Designing a nanobody against a bacterial translation initiation factor

The starting design is a nanobody (VHH) that sits against a bacterial translation initiation factor, using both its CDR loops and its framework. All structures and binding effects here are computed, not measured.

Target, possibly one domain of the protein: MRNHKFVYSTDPIESEEPSNEREECLLPKEQDIRIHLDRKGGRKIVSVIKGLSLNGNDFKQLAKELKSQCGVGGAVKDGYILIQGDHRNKLQEILKSKGYHVKLSGG

Starting binder: EVQLVESGGGLVQAGGSLRLFCAASGFTSPPIWIAWLRQAPGKRREWVALIFGDGIIRYADSVKDRFTISRDNAKNTVSLQMNSLKPEDTAIYFCARDEPNRPILWGQGTQVTVSS

Numbering is sequential along each chain, not an antibody scheme. The binder's W33, W47 and W106 gather around target L27, and W33, L50 and F52 rest on target P28. Binder D54, R58 and D98 form salt bridges with target K98, D58 and K29, respectively. Each step tests a binder replacement against the baseline, the best design so far, and only improvements are carried forward.

Problem: What does W33Y, in CDR1, do to predicted binding?

Solution: It makes little difference. Tyrosine covers target L27 and P28 as tryptophan does, so a smaller aromatic ring seems sufficient. Elsewhere, binder L37 reaches target L27, while binder D54 loses its salt bridge to target K98.

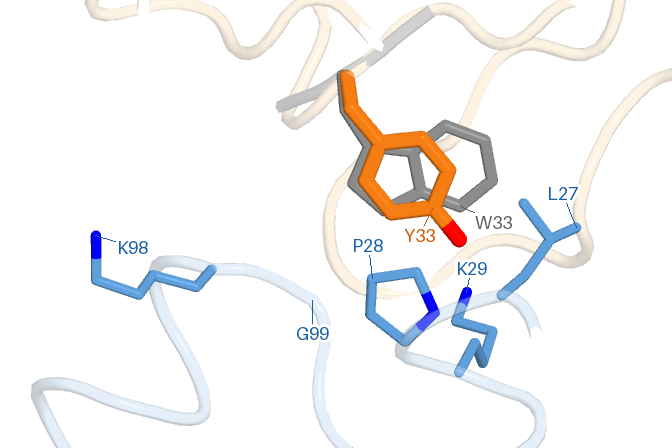
W33Y near target L27, P28 and K29, with the old side chain gray, the new one orange and target residues blue. Here and below, any dashes link polar atoms that lie close in one sampled model; the description keeps to bonds found in a majority of the models.

Problem: How does D98V, in CDR3, fare?

Solution: It is predicted to bind far worse. The aspartate lies against target K29 and pairs with its positive charge. Valine cannot form that salt bridge, which may be why the variant finds no reliable binding position.

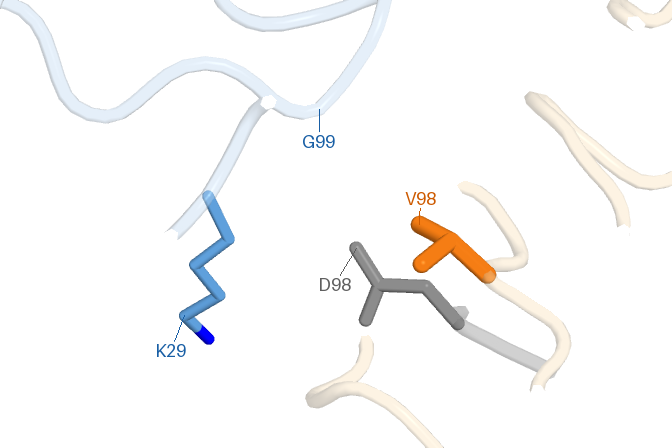
D98V with target K29 and G99.

Problem: Does I57V, in CDR2, change anything?

Solution: The computed result is about the same. Neither side chain keeps up a contact with the target, so removing a methyl group probably leaves the interface undisturbed.

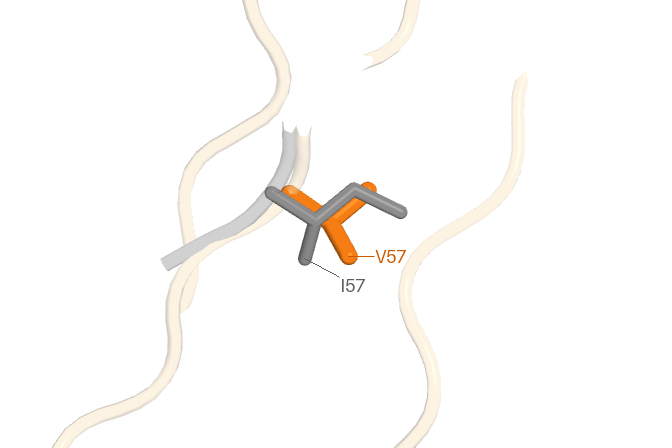
I57V, with no target residue close enough to draw.

Problem: What follows from R58F, in CDR2?

Solution: It outperforms the baseline in silico and is kept. Arginine forms a salt bridge with target D58 and a hydrogen bond with Q61. Phenylalanine gives these up but lies against both residues and reaches target L54, while the backbone of binder Y59 gains a hydrogen bond to target D58. A ring that covers this surface apparently offers more than an ion pair competing with water.

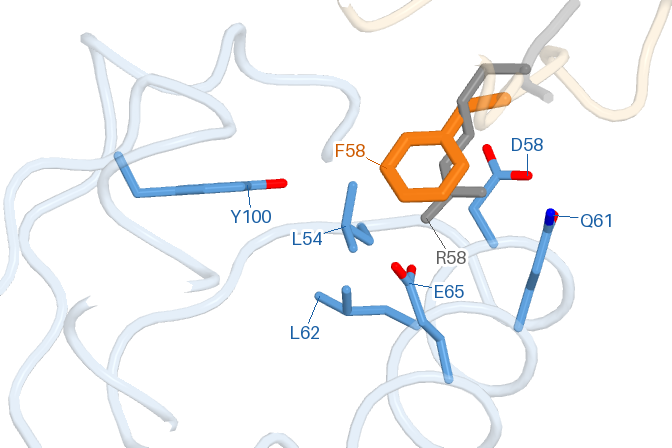
R58F among target L54, D58 and Q61.

Problem: How does D98L, in CDR3, compare with the baseline?

Solution: It is computed to be highly unfavorable, and no dependable complex emerges. Leucine is close to aspartate in shape but cannot form the salt bridge with target K29, which points to chemistry rather than size.

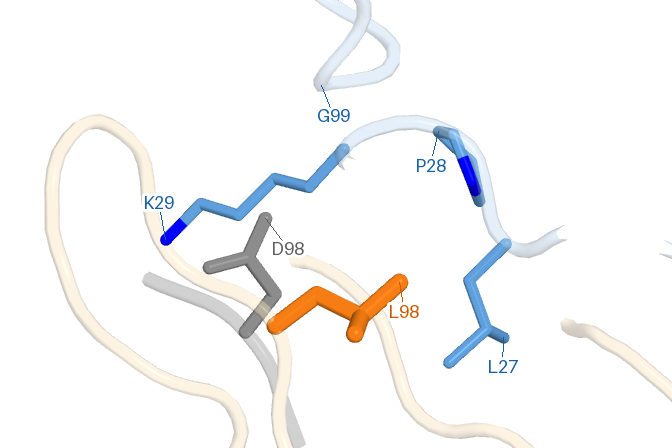
D98L laid onto the earlier pose, with target L27, P28 and K29.

Problem: What is the effect of I104V, in CDR3?

Solution: Predicted binding holds steady. Valine rests against target K29 just as isoleucine does, so the extra carbon seems dispensable.

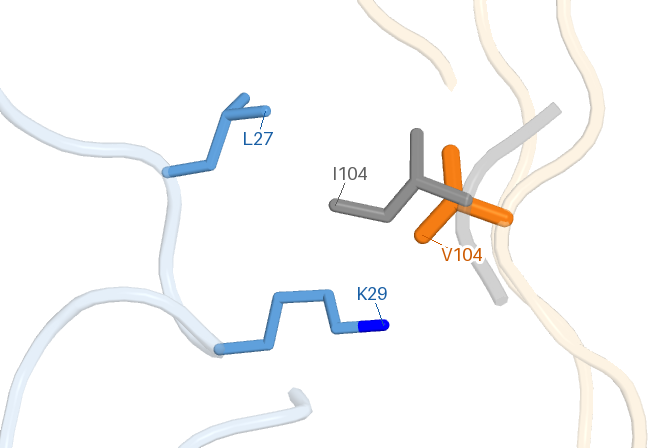
I104V beside target L27 and K29.

Problem: Where does D98A, in CDR3, leave the design?

Solution: It underperforms badly in silico. The salt bridge to target K29 disappears, and alanine makes no lasting contact. Since a small side chain also does poorly, crowding is unlikely to be the main trouble with valine and leucine.

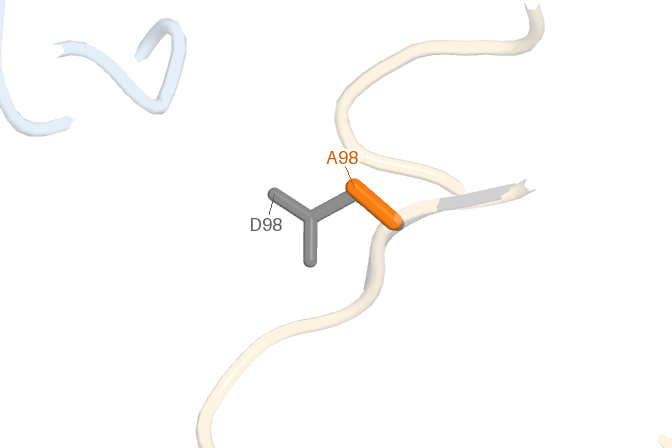
D98A, with no target residue close enough to draw.

Problem: What happens with F52L, in CDR2?

Solution: The variant is predicted to bind worse. Phenylalanine spans target P28 and K98, whereas leucine holds only K98, and binder I32 loses touch with that lysine too. Aromatic faces stack well on proline, so hydrophobicity alone is probably insufficient.

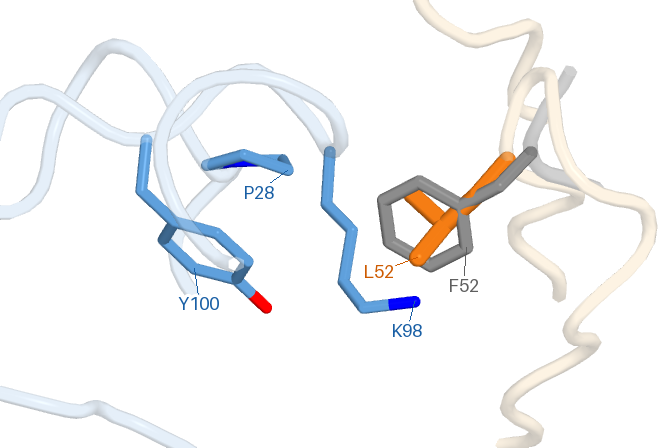
F52L with target P28, K98 and Y100.

Problem: How does the design respond to W33S, in CDR1?

Solution: The replacement is computed to be very unfavorable. Tryptophan covers target L27 and P28, but with serine the binder has no convincing placement. Given that tyrosine is tolerated, this patch appears to need a broad ring.

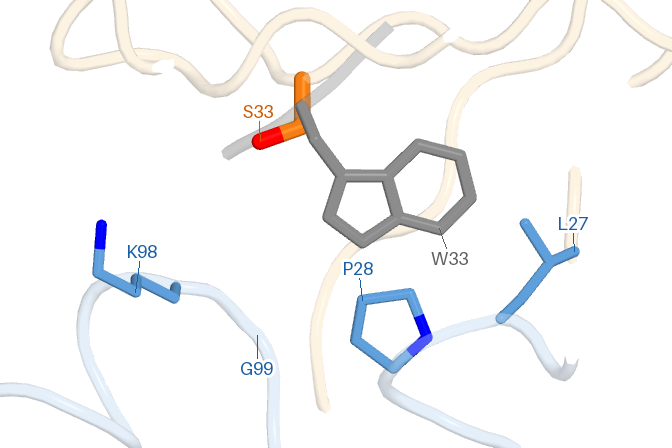
W33S laid onto the earlier pose, with target L27 and P28.

Problem: Does Y59K, in CDR2, alter the prediction?

Solution: It comes out level with the baseline. Both residues hydrogen-bond to target N55 and D58 through their backbone, which likely explains why such different side chains are interchangeable.

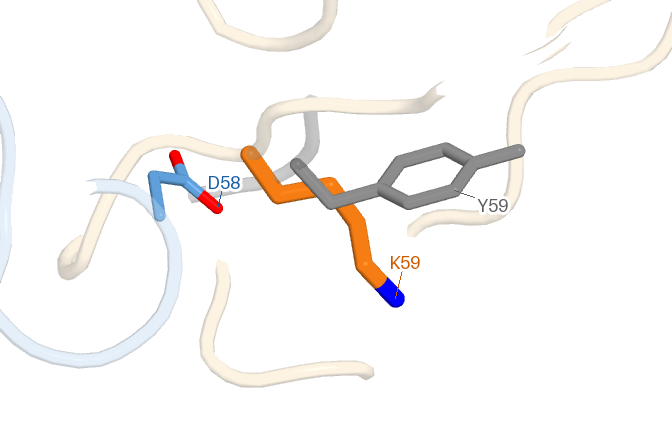
Y59K next to target D58.

Problem: What does I104F, in CDR3, bring?

Solution: The computed effect is neutral. The contact shifts from target K29 to L27, while binder W106 loses its own contact with L27. The new ring seems to take over a neighbor's role without adding to it.

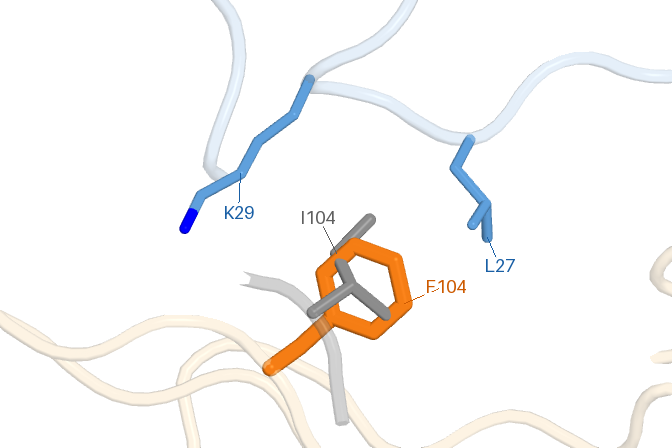
I104F with target L27 and K29.

Problem: How does E99D, in CDR3, turn out?

Solution: It is predicted to bind better and joins R58F in the baseline. Neither acid touches the target consistently, so the contacts do not explain the gain. An effect on the shape of the loop is possible.

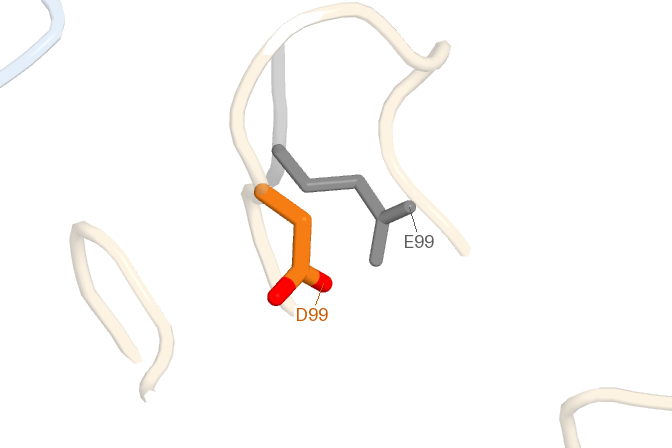
E99D, with no target residue close enough to draw.

Problem: What comes of I56M, in CDR2?

Solution: It is computed to be favorable and is carried forward. Isoleucine lies against Q61 and E65 on a target helix, and methionine keeps both while adding L62. Its longer, flexible chain plausibly reaches nonpolar surface that isoleucine misses. The backbone of binder R102 also regains a hydrogen bond to target K29.

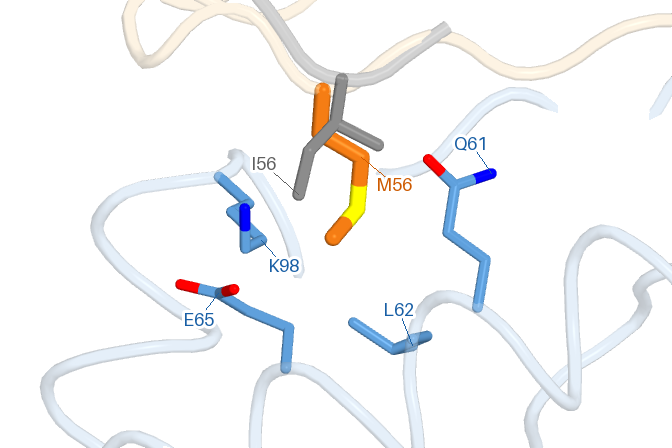
I56M against target Q61, L62 and E65.

Problem: How does D99Y, in CDR3, compare?

Solution: The two designs perform alike in silico. Aspartate has no persistent target contact, tyrosine only grazes target K29, and binder F52 loses contact with target Y100. Neither negative charge nor small size seems required here.

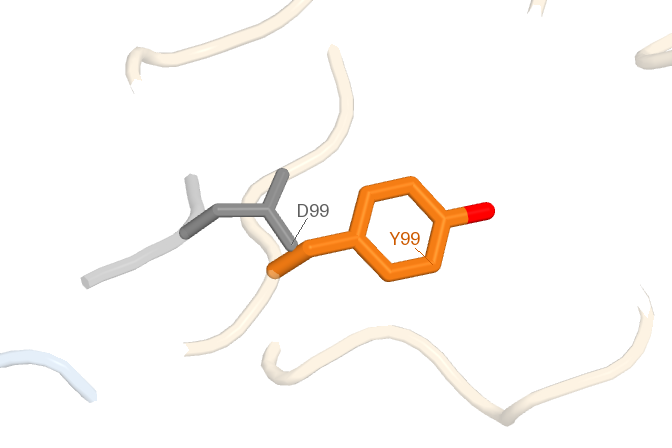
D99Y, with no target residue close enough to draw.

Problem: What does F52Y, in CDR2, do?

Solution: It is predicted to bind much worse. In this baseline, phenylalanine touches target P28, K98 and Y100. Tyrosine stays on K98 and hydrogen-bonds to its backbone, but leaves the other two. Binder M56 also loses target L62, although binder F58 picks up Q61. The hydroxyl may push the ring out of its seat, and as with leucine, the decline accompanies the loss of P28.

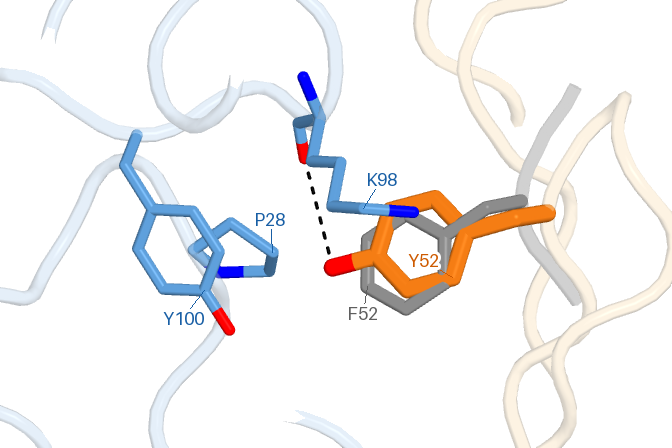
F52Y among target P28, K98 and Y100.

Problem: What is the result of A35V, in CDR1?

Solution: It falls far below the baseline in silico. Alanine only brushes target L27, and with valine no trustworthy complex forms. The added methyl groups may crowd that leucine or the binder tryptophans around it.

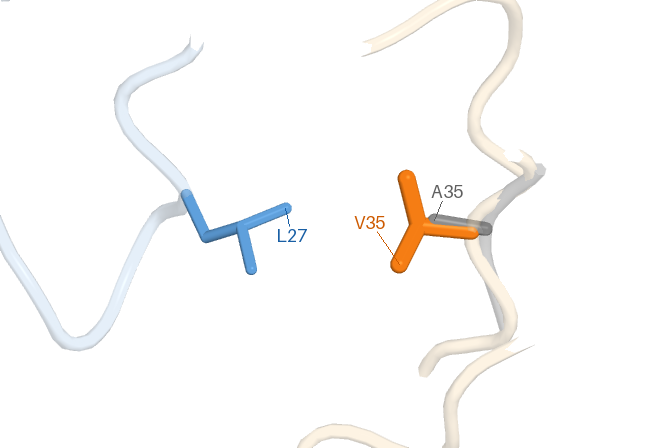
A35V laid onto the earlier pose, with target L27.

Problem: How does D98N, in CDR3, perform?

Solution: It is computed to be unfavorable, though less severely than the nonpolar replacements were against their baselines. Asparagine keeps the size and polarity of aspartate, but the salt bridge to target K29 dwindles to a faint touch. The negative charge itself appears to matter.

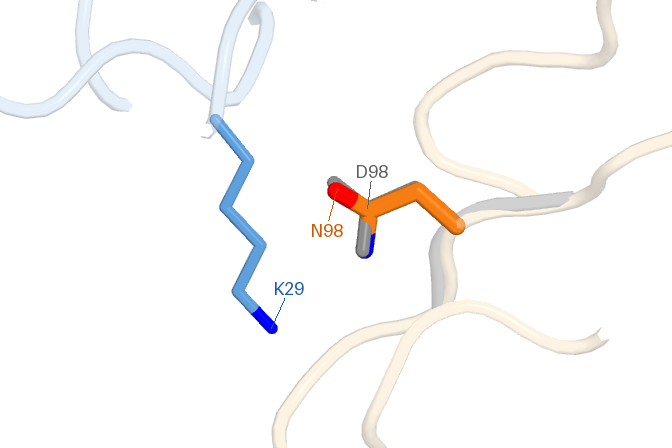
D98N near target K29.

Problem: Does R102K, in CDR3, make a difference?

Solution: Predicted binding is essentially unchanged. The hydrogen bond to target K29 comes from the backbone and survives, as expected for a side-chain swap. Binder F52 loses target Y100 without evident cost.

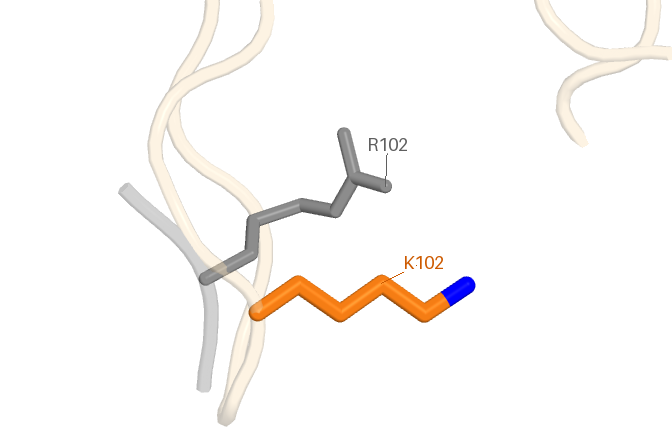
R102K, with no target residue close enough to draw.

Problem: What effect does I57F, in CDR2, have?

Solution: It underperforms in silico. Both residues make the backbone hydrogen bond to target Q61 present in this baseline, so the contacts leave the loss unexplained. Since valine is tolerated, the binder's own structure may prefer a compact, branched residue here.

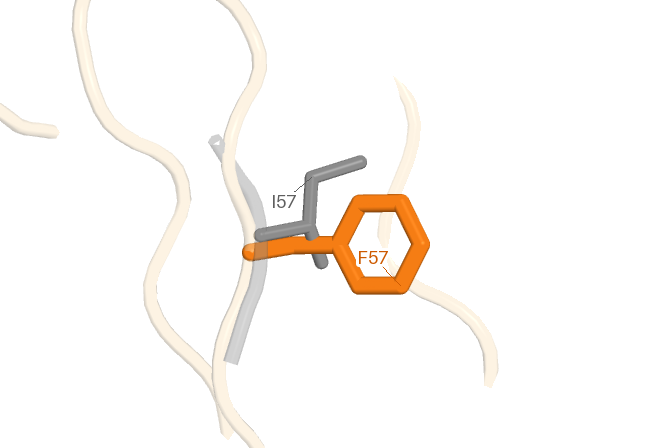
I57F, with no target residue close enough to draw.

The best design overall is I56M+R58F+E99D, which is predicted to bind far better than the start and has a confidently modelled interface.

Final binder: EVQLVESGGGLVQAGGSLRLFCAASGFTSPPIWIAWLRQAPGKRREWVALIFGDGMIFYADSVKDRFTISRDNAKNTVSLQMNSLKPEDTAIYFCARDDPNRPILWGQGTQVTVSS

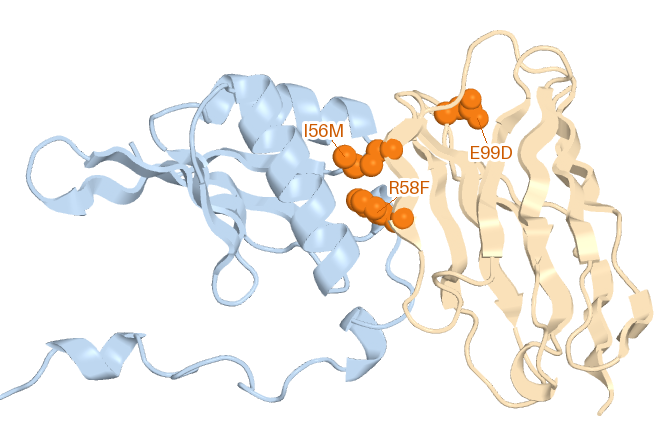
The final complex, with the target pale blue, the binder pale orange and the changed side chains as orange spheres.

The predictions favor a binder that covers the target's L27 and P28 with aromatic rings and meets its K29 with a negative charge. On the binder, that means tryptophan or tyrosine at 33, phenylalanine at 52, a small alanine at 35 and aspartate at 98. Framework W47 also lies along target C25 to L27, although it is untested. On the target surface formed by L54, D58, Q61, L62 and E65, the predictions favor nonpolar coverage from binder M56 and F58, even at the price of a salt bridge.

Binder positions 59 and 102, which bond through their backbone, tolerate the replacements tried, as does 104. At 99, aspartate is favored over glutamate and tyrosine does about as well, for reasons the contacts do not reveal. The changes to avoid are removing the charge at 98, losing the ring at 33, placing leucine or tyrosine at 52, and adding bulk at 35 or 57.